Recognition of an XRE-family transcriptional regulator by a helical minibinder

The target is a transcriptional regulator of the XRE family from Desulfuromonadia, or possibly one domain of it.

Target sequence: MTRNSLSKEGLPTPAQQAVEVLGRNIRIARKRRGWSLDEMAGSMLVTRKTLSRLENGDPAVGLSVLAAALHVLNMTDDLKKVATPESDSVGMFYEKQRLPRRVGKKKTSADDLDF

Starting binder, 70 residues: SVREQFARLERLARQDPRLGRRILRRARELEAEMRADGASEEELDGMLRGVANRFEQDLREARERERRHQ

The site centres on the target's helical residues Asp38, Glu39, Gly42, Ser43 and Met44, the following loop of Leu45, Val46 and Thr47, and Arg48 in the next helix. Trp35, His71, Val72 and Asn74 complete it. The binder faces this surface with its second and third helices.

Every structure and outcome here comes from computation, and none has been measured at the bench. Each candidate is made from the best design so far, called the parent, and is compared with it.

1. V51Q, in helix 3, gives a much lower predicted affinity. The parent's Val51 rests against Gly42 and Leu45 of the target, whereas the glutamine variant cannot be placed on the target with confidence. A longer side chain ending in a polar amide is probably a poor partner for this nonpolar patch.

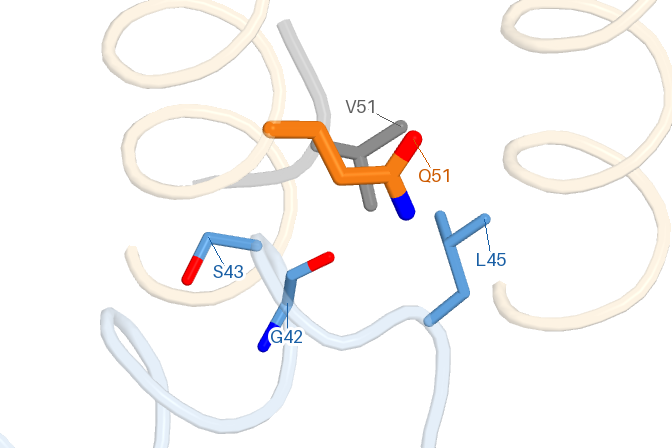
V51Q beside target Gly42, Ser43 and Leu45, with the old side chain in gray, the new one in orange and the target's residues in blue. Here and below, any dashes link polar atoms that lie close in one sampled model; only those that persist from model to model count as bonds in the text.

2. M47R and G50S, both in helix 3, are together predicted to be severely damaging. In the parent, Met47 lies against target Gly42, and Gly50 grazes target Glu39, Gly42 and Ser43. The candidate has no reliable binding geometry. A new charge or added bulk where the helices approach each other could be responsible, but the two effects cannot be separated.

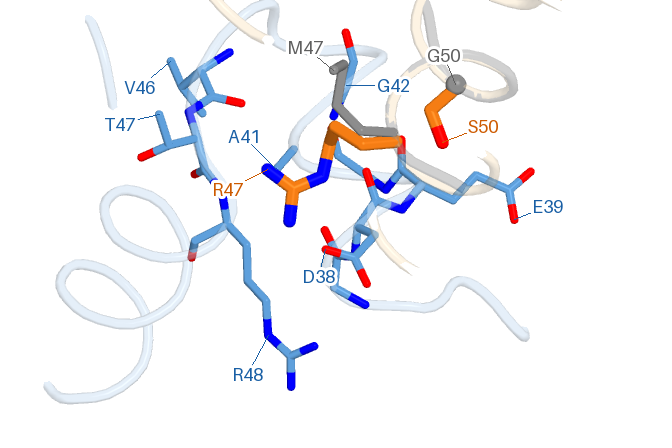
M47R and G50S laid onto the parent's pose, with target residues including Asp38, Glu39, Gly42 and Arg48.

3. With M47I, predicted affinity is lower. Where methionine meets target Gly42, isoleucine also reaches Asp38, Ala41, Thr47 and Arg48, and a close approach of like charges between binder Glu43 and target Asp38 disappears. Both changes look favorable, so the contacts do not explain the result.

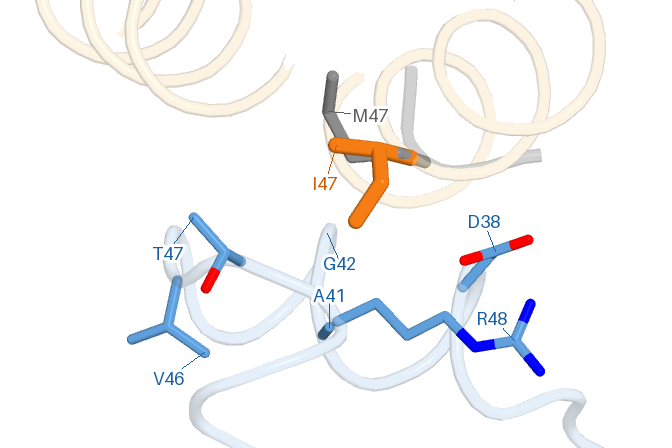
M47I among target Asp38, Ala41, Gly42, Val46, Thr47 and Arg48.

4. G50T lowers predicted affinity sharply. The parent's glycine makes only glancing contact with target Glu39, Gly42 and Ser43, yet with threonine no dependable complex emerges. Glycine may be valuable here because it has no side chain, which would let helix 3 lie close to the target helix.

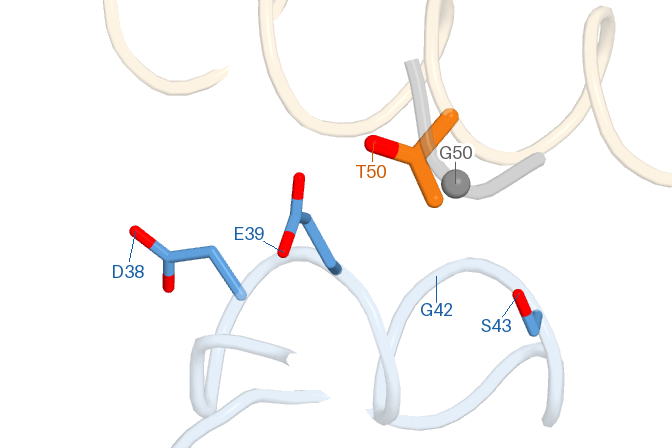
G50T opposite target Asp38, Glu39, Gly42 and Ser43.

5. The helix 3 pair G46D and G50K is predicted to be highly damaging. The parent's Gly46 skims target Asp38 and Glu39, one turn from where Gly50 skims Glu39, Gly42 and Ser43. The candidate's placement is uncertain. Aspartate could be repelled by the acidic pair, and lysine, despite its complementary charge, may have no room, though neither mutation is tested alone.

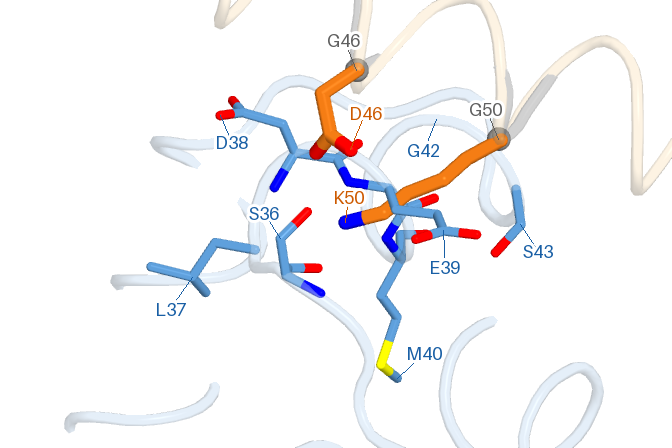
G46D and G50K superposed on the parent's pose, with target residues including Asp38, Glu39, Gly42 and Ser43.

6. For R26F, in helix 2, predicted affinity is far lower. The binder's Arg26 both leans on target Leu45 and forms a hydrogen bond to its backbone. Phenylalanine offers nonpolar surface but has no side-chain donor, which may be why this candidate finds no convincing position on the target.

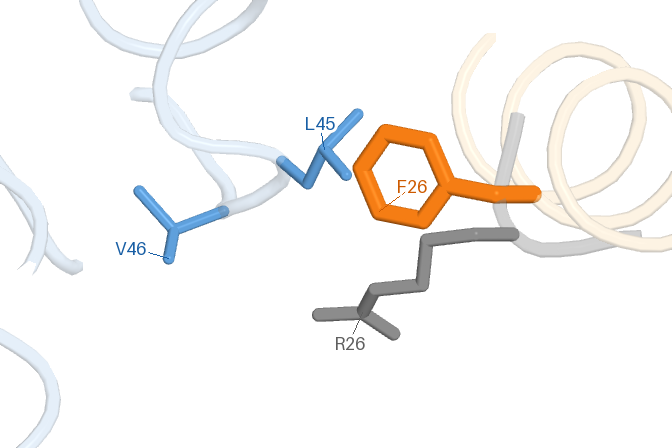
R26F next to target Leu45 and Val46.

7. R18E, in helix 2, is predicted to be advantageous. Neither arginine nor glutamate at this position keeps a steady contact with the target. Elsewhere, binder Arg54 gains a hydrogen bond to the backbone of target Ser43. The benefit is presumably indirect, perhaps arising from the change in overall charge or a small shift in how the helices sit. This candidate becomes the parent, and R18E is carried forward.

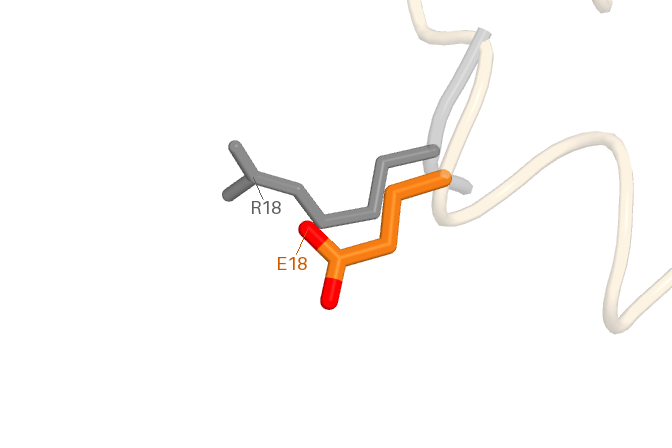
R18E, with no target residue near enough to be drawn.

8. L30Y, also in helix 2, makes predicted affinity much lower. Leucine lies across the target loop of Leu45, Val46 and Thr47. Tyrosine keeps these contacts and adds hydrogen bonds to the backbone of Leu45 and Val46, so the contacts alone do not account for the loss. Accommodating the larger ring and stripping water from its hydroxyl may cost more than the bonds return.

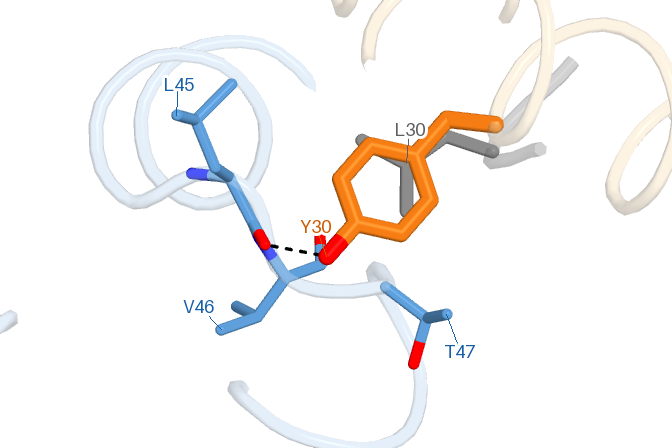
L30Y with target Leu45, Val46 and Thr47.

9. E33D in helix 2 and R49E in helix 3 are jointly predicted to be damaging. Binder residue 33 only brushes target Thr47, before and after. At binder position 49, a salt bridge with target Glu39 gives way to two neighbouring negative charges. That repulsion is the likelier cause, although a contribution from E33D cannot be excluded.

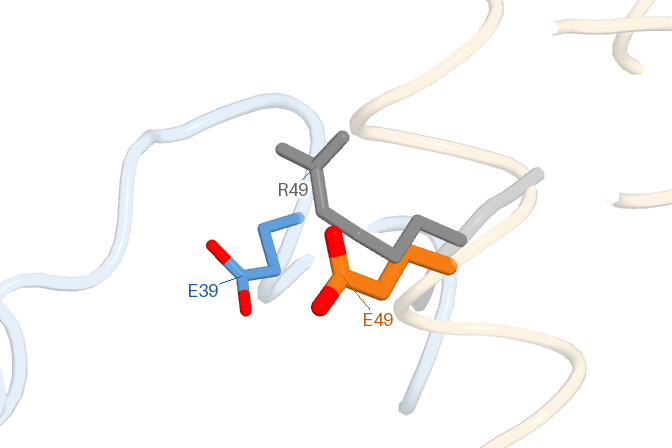
R49E and target Glu39.

10. Combining M47I with V51I gives a far lower predicted affinity. In the current parent, Met47 contacts target Asp38, while Val51 sits against target Gly42 and Leu45. No trustworthy arrangement is found for the double mutant. M47I was already unfavorable in the starting design, and an extra carbon at position 51 may add crowding, but the different parents make that comparison inexact.

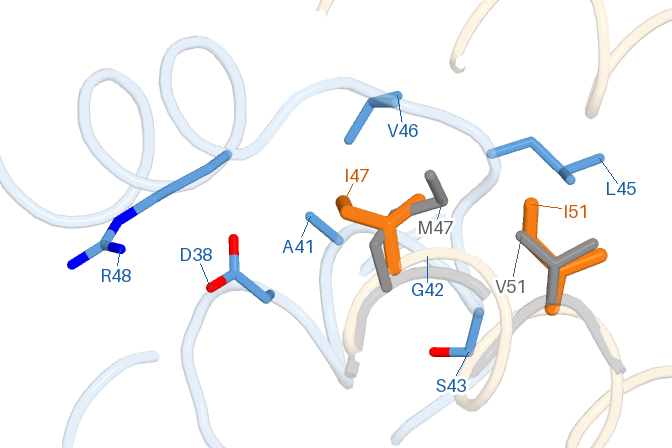
M47I and V51I with target residues including Asp38, Gly42 and Leu45.

11. I23F in helix 2, together with G50A, is predicted to be strongly damaging. Phe23 reaches target Leu45, where Ile23 had no lasting contact, and Ala50 presses on target Glu39 and Gly42, which glycine only grazed. Binder Glu33 settles against target Thr47, but Met47 loses target Asp38 and Arg49 loses its salt bridge to target Glu39. Even a methyl group may displace helix 3, in keeping with G50T, although the phenylalanine could share the blame.

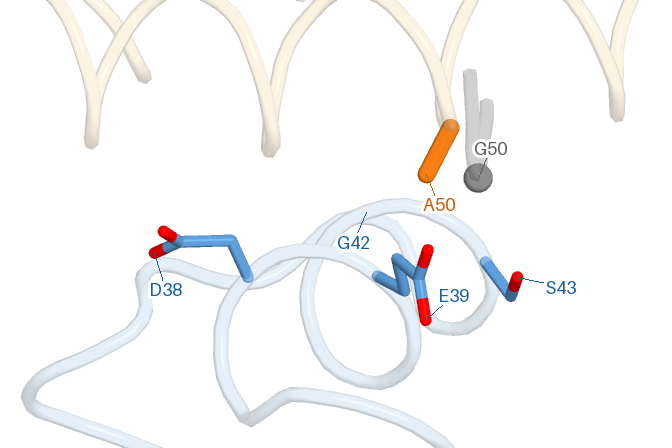
G50A facing target Asp38, Glu39, Gly42 and Ser43.

12. Predicted affinity is much lower with M47N and G50Y. The parent's contact between Met47 and target Asp38, and the light touch of Gly50 on the target helix, give way to a poorly defined complex. An aromatic ring is unlikely to fit where threonine apparently does not, and the short, polar asparagine may be a further liability.

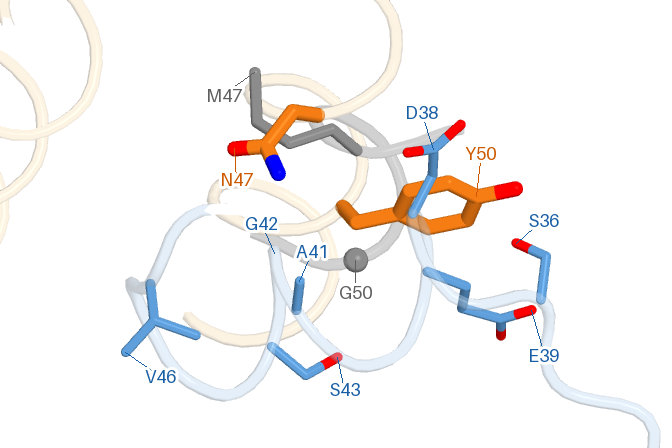
M47N and G50Y with target residues including Asp38, Glu39, Gly42 and Ser43.

13. R26W is predicted to be very damaging. Tryptophan still touches target Leu45 but lacks arginine's hydrogen bond to the backbone. Binder Leu30 also loses its hold on target Leu45, Val46 and Thr47. The rigid indole seems unable to present its donor as the flexible arginine does, and may push helix 2 away from the loop.

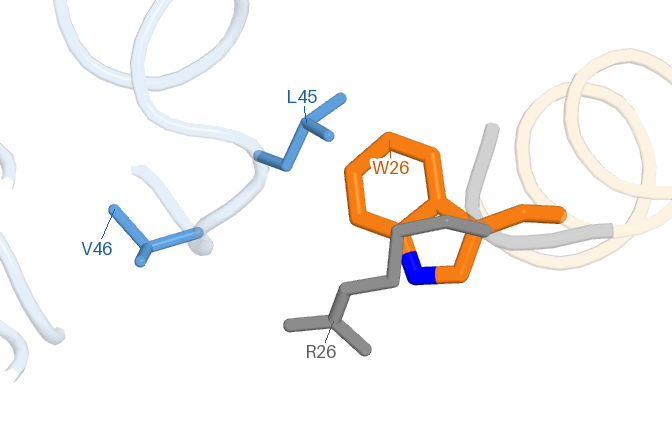
R26W beside target Leu45 and Val46.

14. R26M with V51Y lowers predicted affinity greatly. Methionine scarcely reaches target Leu45 and makes no hydrogen bond to it, while tyrosine retains valine's contacts with target Gly42 and Leu45. Binder Met47 picks up target Ala41, but Leu30 again parts from the target loop. The resemblance to R26W suggests that Arg26 helps seat helix 2, though the bulky tyrosine could also shift the binder.

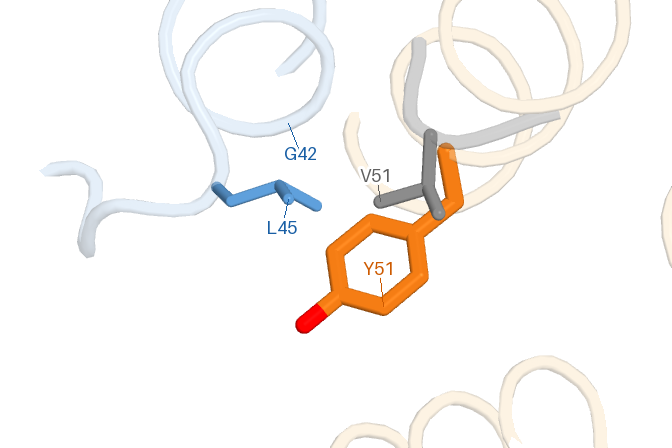
V51Y with target Gly42 and Leu45.

15. For R26N and V51A, predicted affinity is far lower. Asparagine contacts target Leu45 without arginine's hydrogen bond, and alanine only skims target Gly42, Ser43 and Leu45, in place of valine's firmer packing. The backbone of binder Gly50 gains a hydrogen bond to target Ser43. Binder Arg54 moves its hydrogen bond from the backbone of target Ser43 to that of Val72 and rests against that residue, while binder Met47 loses target Asp38. The new contacts apparently fail to make up for shortening the two side chains.

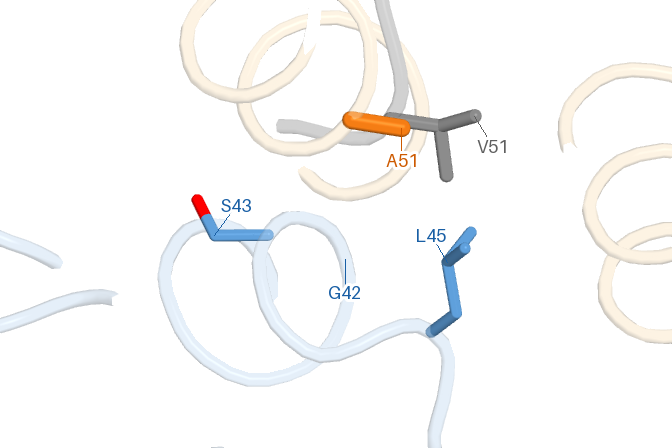
V51A near target Gly42, Ser43 and Leu45.

16. N53R in helix 3 and Q70N at the binder's C terminus give a higher predicted affinity. Asn53 hardly reaches target Glu39, whereas Arg53 forms a salt bridge with it and lies against target Trp35. Binder Arg49 gives up its own bridge to Glu39, and the backbone of Gly50 gains a hydrogen bond to target Ser43. Arginine suits a place where an acid adjoins an aromatic ring, because its long, flat-ended cation can engage both. Residue 70 has no persistent target contact in either form, so N53R is the more plausible cause, although it is not isolated. Both mutations are kept.

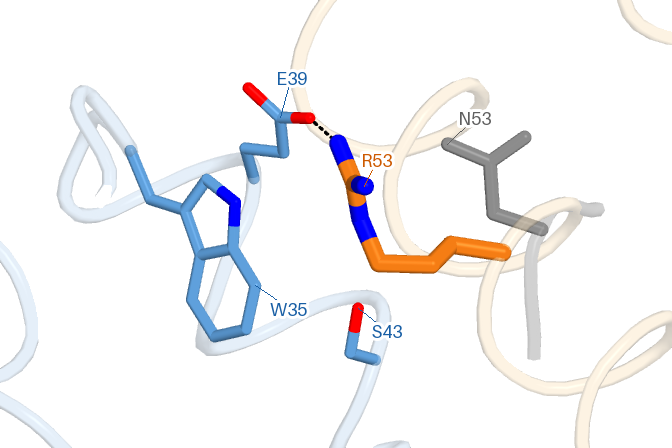
N53R with target Trp35, Glu39 and Ser43.

The best design is candidate 16, which carries R18E, N53R and Q70N. Its predicted affinity is much higher than that of the starting binder, and its interface is modelled with confidence.

Final sequence: SVREQFARLERLARQDPELGRRILRRARELEAEMRADGASEEELDGMLRGVARRFEQDLREARERERRHN

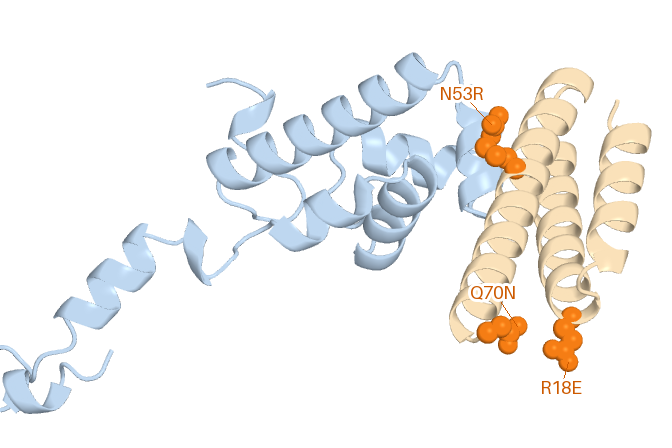
The whole final complex, with the target in pale blue, the binder in pale orange and the side chains that differ from the start as orange spheres.

The predictions favor a binder that combines compact nonpolar packing with hydrogen bonds to the target's backbone. On helix 2, this means arginine at 26 to bond with target Leu45, and leucine at 30 to cover the loop from Leu45 to Thr47. On helix 3, it means glycine at 50 against the target helix, valine at 51 over target Gly42 and Leu45, and methionine at 47 beside target Asp38.

Around this core, the favored design pairs Arg53 with target Trp35 and Glu39, and carries glutamate at position 18, away from the interface. Its Glu43, Arg54 and Gln57 engage target Arg48, Ser43 and His71 respectively, though no candidate tests them. The predictions argue against any side chain at 50, against aromatic replacements at 26 or 30, and against a longer polar residue at 51. Less directly, they disfavor resizing Val51 or adding acids near target Asp38 and Glu39. Extra contacts alone are no assurance of higher predicted affinity at this site.